# Substitutions in a nanobody directed at a DJ-1/PfpI domain-containing protein

A lone tryptophan sat on a helix in the target site, a patch of helices and loops that mixed charged and hydrophobic side chains. The target was a DJ-1/PfpI domain-containing protein from leotiomyceta, and the binder was a 119-residue nanobody.

Target sequence: MSFNLSEPGRAIRAGVILTKGVTEMLDVAPFEFFAWTDKAMCQMLNLPREMWKDTFAVELHWITEDGKPARMRSAAVIQPTDSFESCPPLDIALMGAHDADYKTSEAELAFIRKVWGECSAFLTICGGMIPPLEAGILTGKTATCPRPMIGVMKKKVPVVNWVETRWARDGKLWTSSTLLNGTDMVRAFAESTWGGKNGMVEAMLDTAAFPTRDVDFKDFKGHHYTVEEVDFM

Starting nanobody: EVQLVESGGGLVQPGGSLTLSCAASGFTFSDYAMAWYRQAPGKKRELVAGIGLDGSANYMDSVKGRFTISRDNAKNSVYLQMNSLRAEDTAVYYCATLENVTSDDDGVWGQGTLVTVSS

Backbone model:
Amino acid sequence: MSFNLSEPGRAIRAGVILTKGVTEMLDVAPFEFFAWTDKAMCQMLNLPREMWKDTFAVELHWITEDGKPARMRSAAVIQPTDSFESCPPLDIALMGAHDADYKTSEAELAFIRKVWGECSAFLTICGGMIPPLEAGILTGKTATCPRPMIGVMKKKVPVVNWVETRWARDGKLWTSSTLLNGTDMVRAFAESTWGGKNGMVEAMLDTAAFPTRDVDFKDFKGHHYTVEEVDFM
Amino acid sequence: EVQLVESGGGLVQPGGSLTLSCAASGFTFSDYAMAWYRQAPGKKRELVAGIGLDGSANYMDSVKGRFTISRDNAKNSVYLQMNSLRAEDTAVYYCATLENVTSDDDGVWGQGTLVTVSS
Repeated sequence: MSFNLSEPGRAIRAGVILTKGVTEMLDVAPFEFFAWTDKAMCQMLNLPREMWKDTFAVELHWITEDGKPARMRSAAVIQPTDSFESCPPLDIALMGAHDADYKTSEAELAFIRKVWGECSAFLTICGGMIPPLEAGILTGKTATCPRPMIGVMKKKVPVVNWVETRWARDGKLWTSSTLLNGTDMVRAFAESTWGGKNGMVEAMLDTAAFPTRDVDFKDFKGHHYTVEEVDFM
Repeated sequence: EVQLVESGGGLVQPGGSLTLSCAASGFTFSDYAMAWYRQAPGKKRELVAGIGLDGSANYMDSVKGRFTISRDNAKNSVYLQMNSLRAEDTAVYYCATLENVTSDDDGVWGQGTLVTVSS
């Protein structure tokens, strides 16, 4: 039985799972929303007191297998809060893409499966869906992935119902397209879980400029390309 | 060590039916998504059907509506019910875990079971 995220009886445990590969920083940056849900942020932004009723506590976790630092593609180094061994059960998990050459280890896959069994929401951004796919989490689900890869993924991995959207939800699984599309997903997740109360969540999302873009890319005006082949490893 | 043993293949006429079985051992079966692959002569192995940890299933387009994947975690087994068989379904069928679905040279493969659809 999953923990009730909408009316938590304790601090929500949210965590970013980092592989030993090199992580794309924009794929994990939307995690910052979970640091903005407390009374301290309400005070810093001088929000109306009725909005303070919407606050909730979140424990924030950044997890690597052995507790050693993780590298971002942009050269930042993240000191994790936990190893797989020390990490408490997570209620919300998030994964972003690692570098294409990295192959997810069996220990990483086992941890992902454990977190999947325990969590109330599992969020992936960009290629961050690949380790969960290899762990078997996406099989039989409706999901999205990087937009250029949709055609290839439909052919190569037909056991997932791939949709060409900025994000997709199937039960507790949330997947998004590349990079900043993760902000569209986190906005949708936050609104569906904690929205419609006294307005705190909406105020935080709006102040941070989390987008309200069309989920089906109908408002997209850029160049769209597709690939004919992918090498995930 | 992981072992996967396919059975149930045979010769069948177009429009016929077969049920394939796969017995698994050497790992915690309920922790893994399972799949059926097939390989026709001269072609690459292709993913046909998959079943997730919670029993959610999906299929390649050409078999959807005709094939049904199922699993029995108590028996460490996965099945493929194949109905309305066509000549293009002729292949050796393999079961596998989906742990390494994105890799070209991984996974443990059994002997497979041959399905021949011919008049």

All structures and effects came from computation, and none from experiment. Residues were numbered sequentially along each chain, without an antibody numbering scheme.

## p.Ser103Trp

The CDR3 substitution p.Ser103Trp left predicted binding about the same. Serine had only grazed target Met233, whereas tryptophan lay against target Leu133, Glu134 and Met233 and hydrogen-bonded to Glu134. However, binder Val101 lost contact with target Leu133 and Val157, which may have cancelled the gain. The starting design was retained.

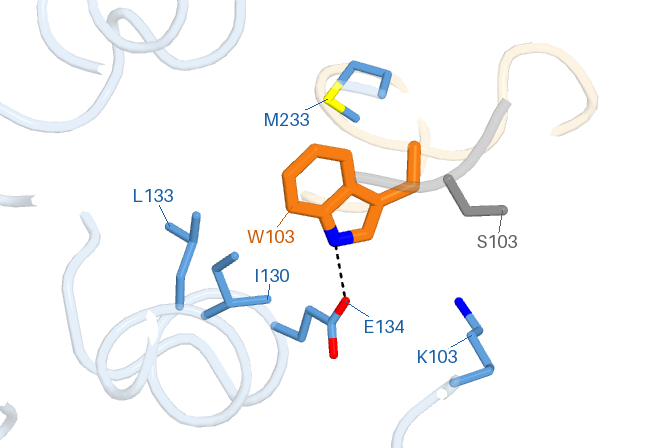
Substitution p.Ser103Trp, with the old side chain in gray, the new one in orange, and target residues including Leu133, Glu134 and Met233 in blue. In every panel, a dashed line is a polar contact in that particular model; the description keeps to bonds found in a majority of the models.

## p.Ser56Asp, p.Thr102Leu and p.Ser103Lys

With p.Ser56Asp, p.Thr102Leu and p.Ser103Lys, predicted binding was stronger. In CDR2, Asp56 stayed against target Gly140 and added a salt bridge to target Lys141. In CDR3, Leu102 traded threonine's hydrogen bond to target Glu134 for packing against that residue and Leu133, while Lys103 formed a salt bridge with target Glu106.

Complementary charges plausibly helped, although this comparison could not apportion the credit. The candidate became the best design so far.

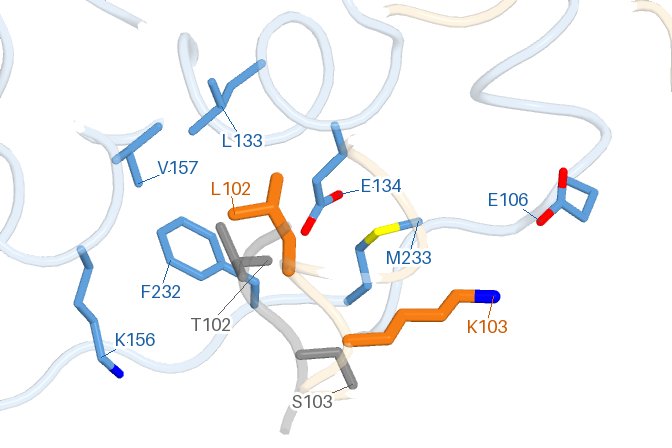
Substitutions p.Thr102Leu and p.Ser103Lys beside target Glu106, Leu133, Glu134 and Phe232.

## p.Ala33Asn

Predicted binding was much weaker after p.Ala33Asn in CDR1. Alanine had rested against target Gly136 and Thr139, and no reliable complex was obtained with asparagine. A space suited to a methyl group probably could not accept a larger, polar amide, and alanine was kept.

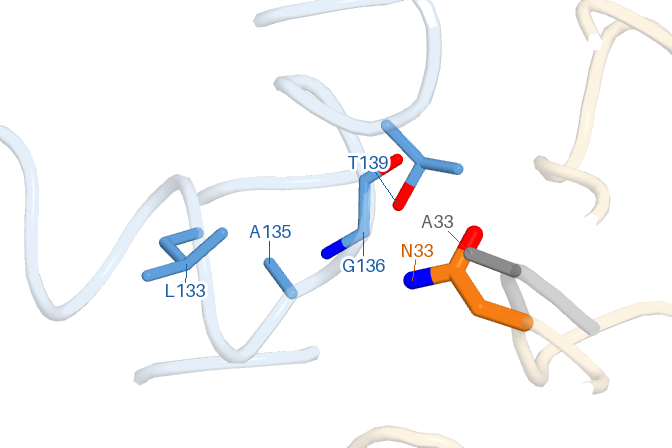
Substitution p.Ala33Asn beside target Gly136 and Thr139.

## p.Asp31Lys, p.Gly50Thr and p.Asn58Val

Combining p.Asp31Lys, p.Gly50Thr and p.Asn58Val made predicted binding much weaker, with no dependable placement of the nanobody. Binder Asp31 had contacted target Arg113, where a lysine might be repelled. In CDR2, Gly50 had skimmed target Thr139 and Val159, and Asn58 had hydrogen-bonded to the backbone of target Pro158 and Val159. Branched side chains may have crowded these loops, but the causes could not be separated. All three were dropped.

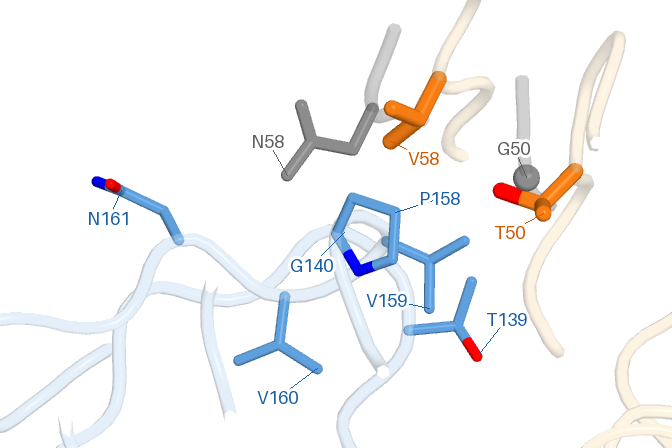
Substitutions p.Asn58Val and p.Gly50Thr near target Thr139, Pro158 and Val159.

## p.Asp56Asn

The candidate carrying p.Asp56Asn had weaker predicted binding. Asparagine preserved the packing against target Gly140 but lost the salt bridge to target Lys141. Because the two side chains have nearly the same shape, the comparison pointed to a role for the charge. Asp56 stayed.

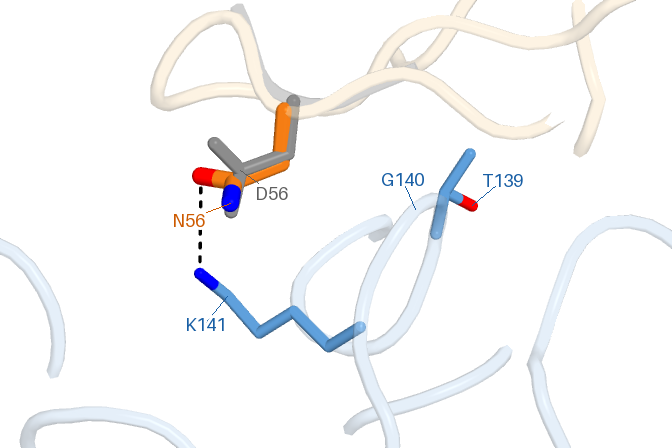
Substitution p.Asp56Asn beside target Gly140 and Lys141.

## p.Ile51Ser, p.Leu102Met and p.Lys103Phe

Together, p.Ile51Ser, p.Leu102Met and p.Lys103Phe gave much weaker predicted binding and were discarded. Binder Ile51 had scarcely reached the target, while Leu102 had lain against target Leu133, Glu134 and Phe232, and Lys103 had paired with target Glu106. Removing that positive charge may have contributed, but without a credible model of the complex the cause remained open.

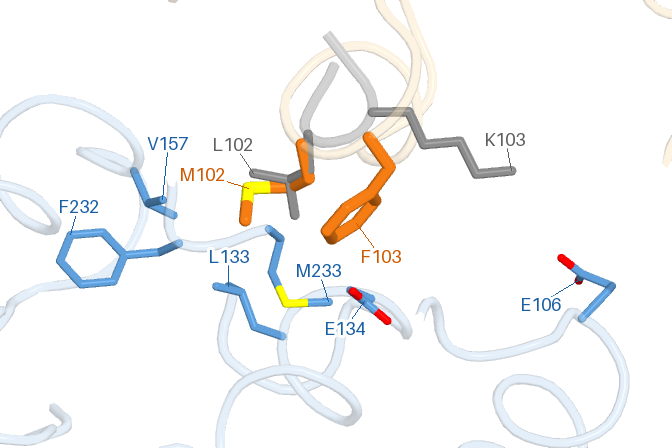
Substitutions p.Lys103Phe and p.Leu102Met near target Glu106, Glu134 and Phe232.

## p.Asp31Ile

In CDR1, p.Asp31Ile made predicted binding much weaker and left the binding mode uncertain. Aspartate had rested against target Arg113 and hydrogen-bonded to it through the binder backbone. A branched hydrocarbon was presumably a poor neighbor for the charged arginine. Asp31 was retained.

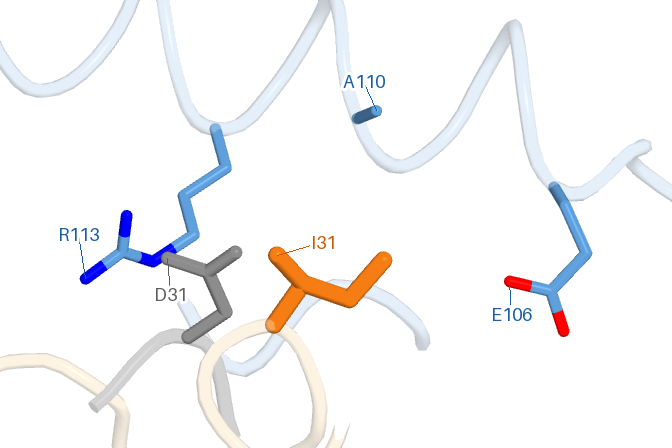
Substitution p.Asp31Ile beside target Glu106, Ala110 and Arg113.

## p.Leu98Lys

The CDR3 substitution p.Leu98Lys led to much weaker predicted binding and was rejected. Leucine had covered target Thr139 and Val159, whereas the lysine candidate could not be placed reliably. Burying a charge against these uncharged residues was a likely cost.

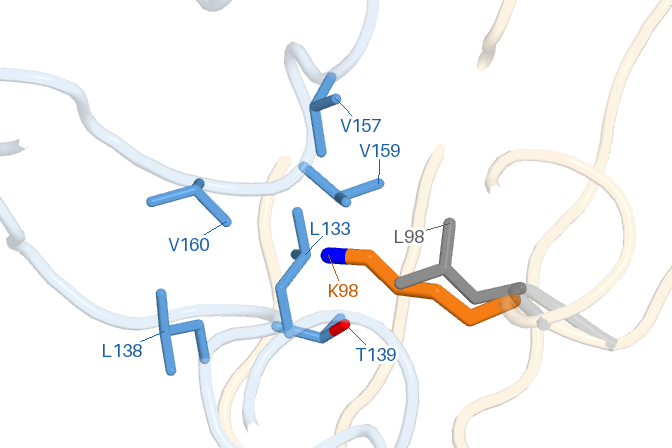
Substitution p.Leu98Lys, overlaid on the earlier design's pose, near target Leu133, Thr139 and Val159.

## p.Lys103Ile

After p.Lys103Ile, predicted binding was weaker. Isoleucine leaned on target Glu134 but gave up lysine's salt bridge to target Glu106 and its packing against target Met233. This suggested that a long, charged side chain suited the acidic surroundings better, and Lys103 stayed.

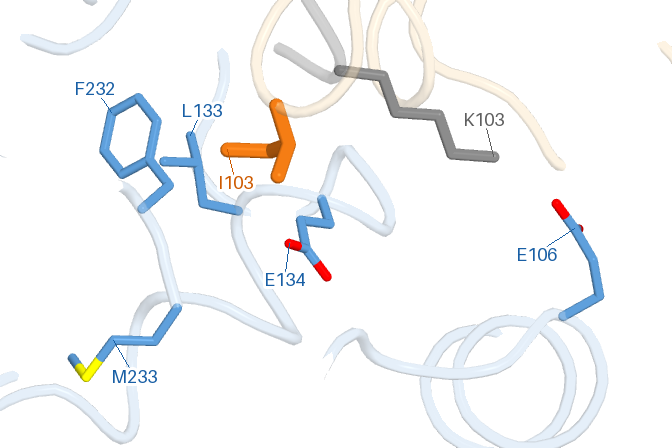
Substitution p.Lys103Ile beside target Glu106, Glu134 and Met233.

## p.Leu53Ile

In CDR2, p.Leu53Ile made predicted binding stronger. Leucine had contacted target Gly136. Its isomer kept that contact, reached target Ile137 and formed a hydrogen bond from its own backbone to that of Gly136. Branching nearer the main chain may have seated the loop more favorably.

Elsewhere, binder Asp31 gained a salt bridge with target Arg113, although binder Asp54 lost its contacts with target Trp116. This candidate became the best design so far.

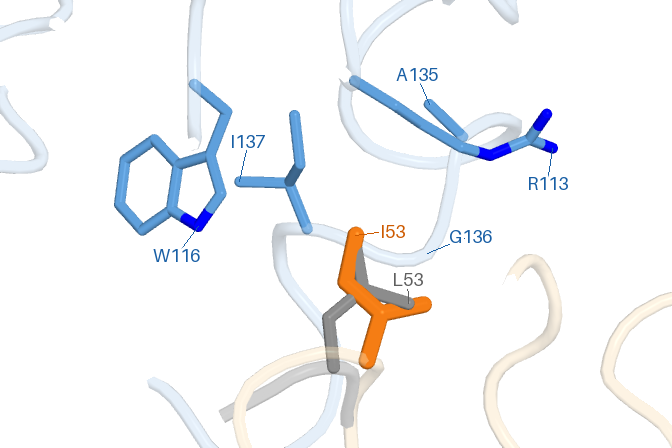
Substitution p.Leu53Ile beside target Trp116, Gly136 and Ile137.

## p.Leu102Asp

Predicted binding became much weaker with p.Leu102Asp. In the best design so far, this CDR3 leucine nestled against target Val157 and Phe232, but aspartate merely brushed target Met233. A short carboxylate was probably ill suited to a hydrophobic patch bordered by target Glu134. Leucine was kept.

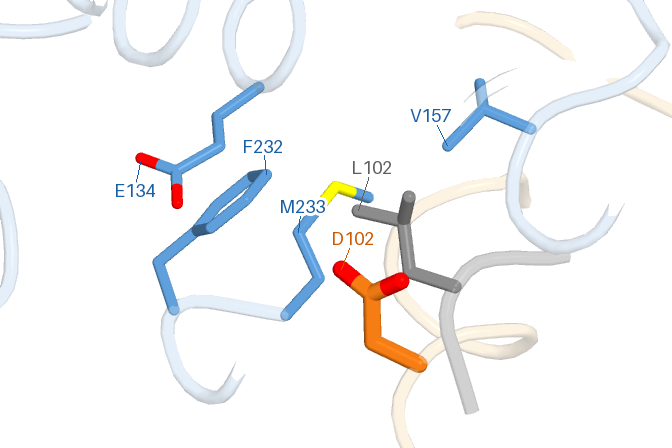
Substitution p.Leu102Asp among target Glu134, Val157, Phe232 and Met233.

## p.Ala33Tyr, p.Asp54Asn and p.Asn58Arg

A candidate with p.Ala33Tyr, p.Asp54Asn and p.Asn58Arg showed much weaker predicted binding and yielded no trustworthy complex. It added bulk where Ala33 had met target Gly136 and Thr139, and where Asn58 had met target Gly140 and Val159. It also neutralized Asp54, a salt-bridge partner of target Lys141. Any of these could have been responsible, and none was carried forward.

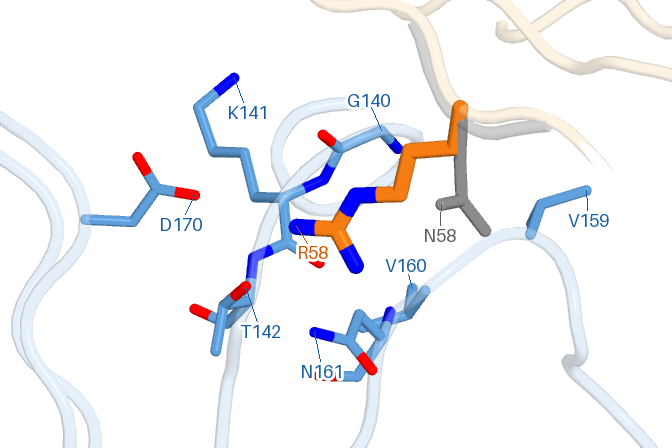
Substitution p.Asn58Arg, overlaid on the earlier design's pose, near target Gly140, Lys141 and Val159.

## p.Asp54Trp, p.Ala57Ile and p.Leu98Ile

Introducing p.Asp54Trp, p.Ala57Ile and p.Leu98Ile made predicted binding much weaker, and the set was dropped. Tryptophan could not replace the charge that Asp54 had offered target Lys141. Binder Ala57 had only skirted target Gly140, while Leu98 had lain against target Glu134. With the new arrangement unresolved, the lost salt bridge was just one possible explanation.

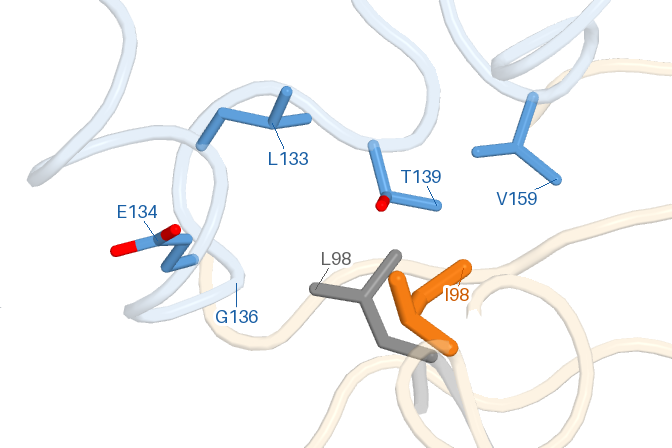
Substitution p.Leu98Ile, overlaid on the earlier design's pose, near target Glu134, Thr139 and Val159.

## p.Asp56Trp

With p.Asp56Trp, predicted binding was much weaker, and no convincing complex emerged. Aspartate had fitted against target Gly140 and paired with target Lys141, despite the nearby negative charge of target Asp170. The penalty exceeded that for asparagine, suggesting that bulk compounded the loss of charge. Asp56 again stayed.

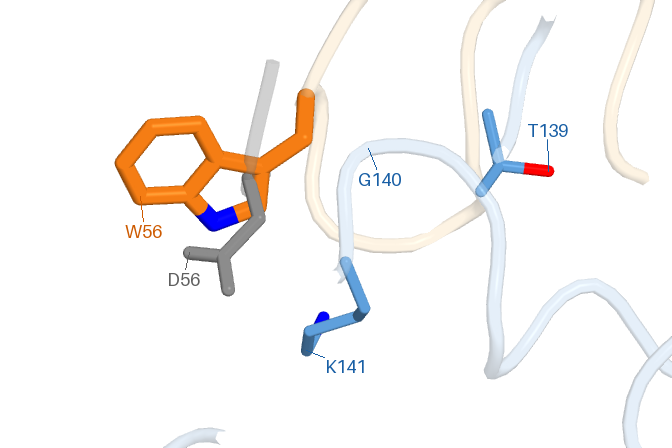
Substitution p.Asp56Trp beside target Thr139, Gly140 and Lys141.

## p.Asn58Gly

The CDR2 substitution p.Asn58Gly gave much stronger predicted binding. Asparagine had pressed against target Gly140 and Val159 and hydrogen-bonded to the backbone of target Pro158, whereas glycine made only marginal contact. In CDR1, Tyr32 gained a hydrogen bond to target Glu106 and packing against target Arg113, while Asp31 lost its salt bridge to that arginine.

The contacts alone did not explain so large a gain. Removing the side chain may have relieved crowding or backbone strain. The candidate became the best design so far.

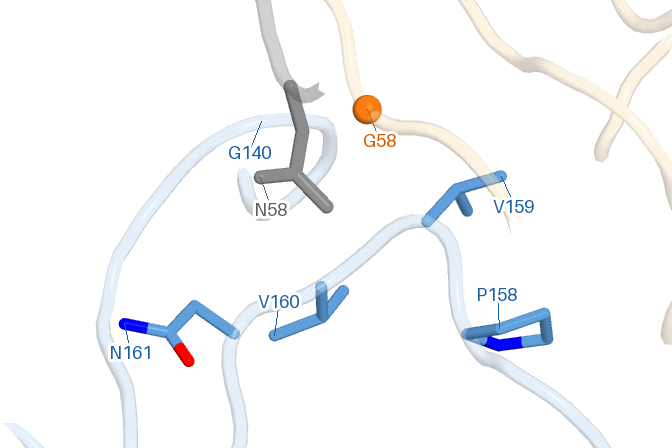
Substitution p.Asn58Gly beside target Gly140, Pro158 and Val159.

## p.Asp54Ile, p.Gly58Phe and p.Leu102Val

Predicted binding was much weaker for the combination of p.Asp54Ile, p.Gly58Phe and p.Leu102Val. It removed a charge paired with target Lys141, placed a ring where glycine had grazed the target loops, and shortened the side chain facing target Leu133, Glu134 and Val157. The complex could not be modelled with confidence, nor the effects disentangled. None of the three was kept.

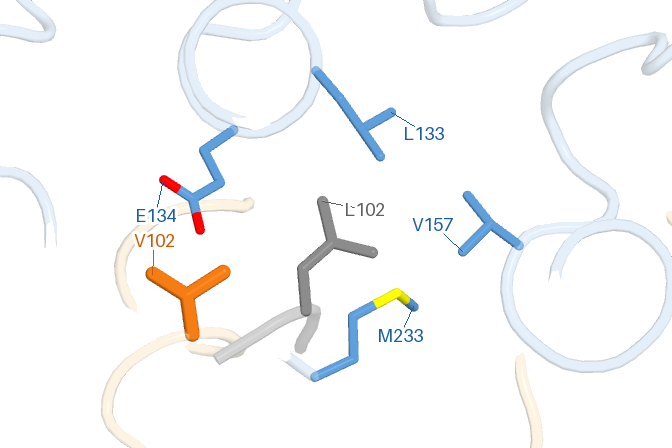
Substitution p.Leu102Val, overlaid on the earlier design's pose, near target Leu133, Glu134 and Val157.

## p.Asp31Gly, p.Tyr59Val and p.Lys103Arg

The substitutions p.Asp31Gly, p.Tyr59Val and p.Lys103Arg produced weaker predicted binding. Binder Gly31 lost the backbone hydrogen bond to target Arg113, and position 59 remained peripheral. Arg103 kept lysine's hydrogen bond to the backbone of target Thr104, lost the one to its side chain, and gained a salt bridge to target Glu134.

Hydrogen bonds from binder Tyr32 to target Glu106 and from binder Ile53 to target Gly136 also disappeared. These losses may have outweighed the new ion pair, and the candidate was set aside.

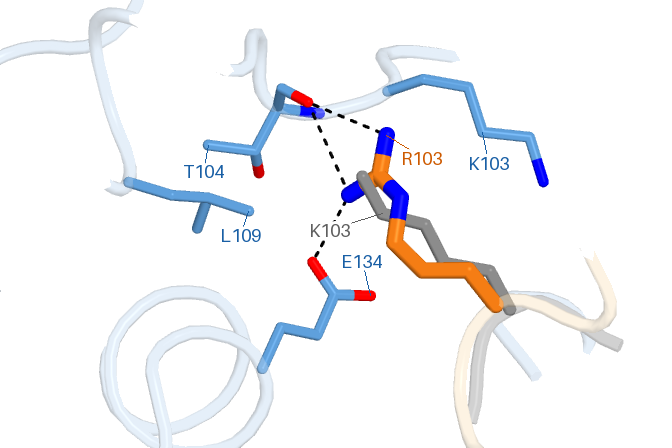
Substitution p.Lys103Arg beside target Thr104, Leu109 and Glu134.

## The design with p.Leu53Ile, p.Ser56Asp, p.Asn58Gly, p.Thr102Leu and p.Ser103Lys

The best design overall carried these five substitutions. Its interface was modelled with confidence, and its predicted binding was much stronger than that of the starting nanobody.

Final sequence: EVQLVESGGGLVQPGGSLTLSCAASGFTFSDYAMAWYRQAPGKKRELVAGIGIDGDAGYMDSVKGRFTISRDNAKNSVYLQMNSLRAEDTAVYYCATLENVLKDDDGVWGQGTLVTVSS

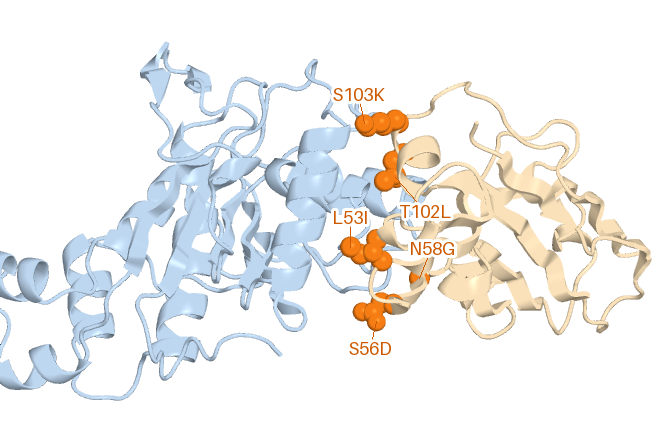
The whole final complex, with the target in pale blue, the binder in pale orange and side chains that differ from the start as orange spheres.

## What the predictions favored

In CDR2, the predictions favored aspartates at 54 and 56 facing target Lys141, although only position 56 was tested alone. They also favored isoleucine at 53, against target Arg113, Trp116 and Gly136, and glycine at 58. In CDR1, Asp31 suited target Arg113 and a small alanine at 33 suited target Gly136. In CDR3, the preference was for leucine at 98, leucine at 102 against target Leu133 and Val157, and lysine at 103, which finally reached target Thr104 and Glu134.

The predictions argued against a charged residue in place of either CDR3 leucine, isoleucine at 31 or 103, and loss of the negative charge at 56. Added bulk was disfavored at 33 and 56, and probably at 58, all positions where the binder approached a glycine in the target's loop.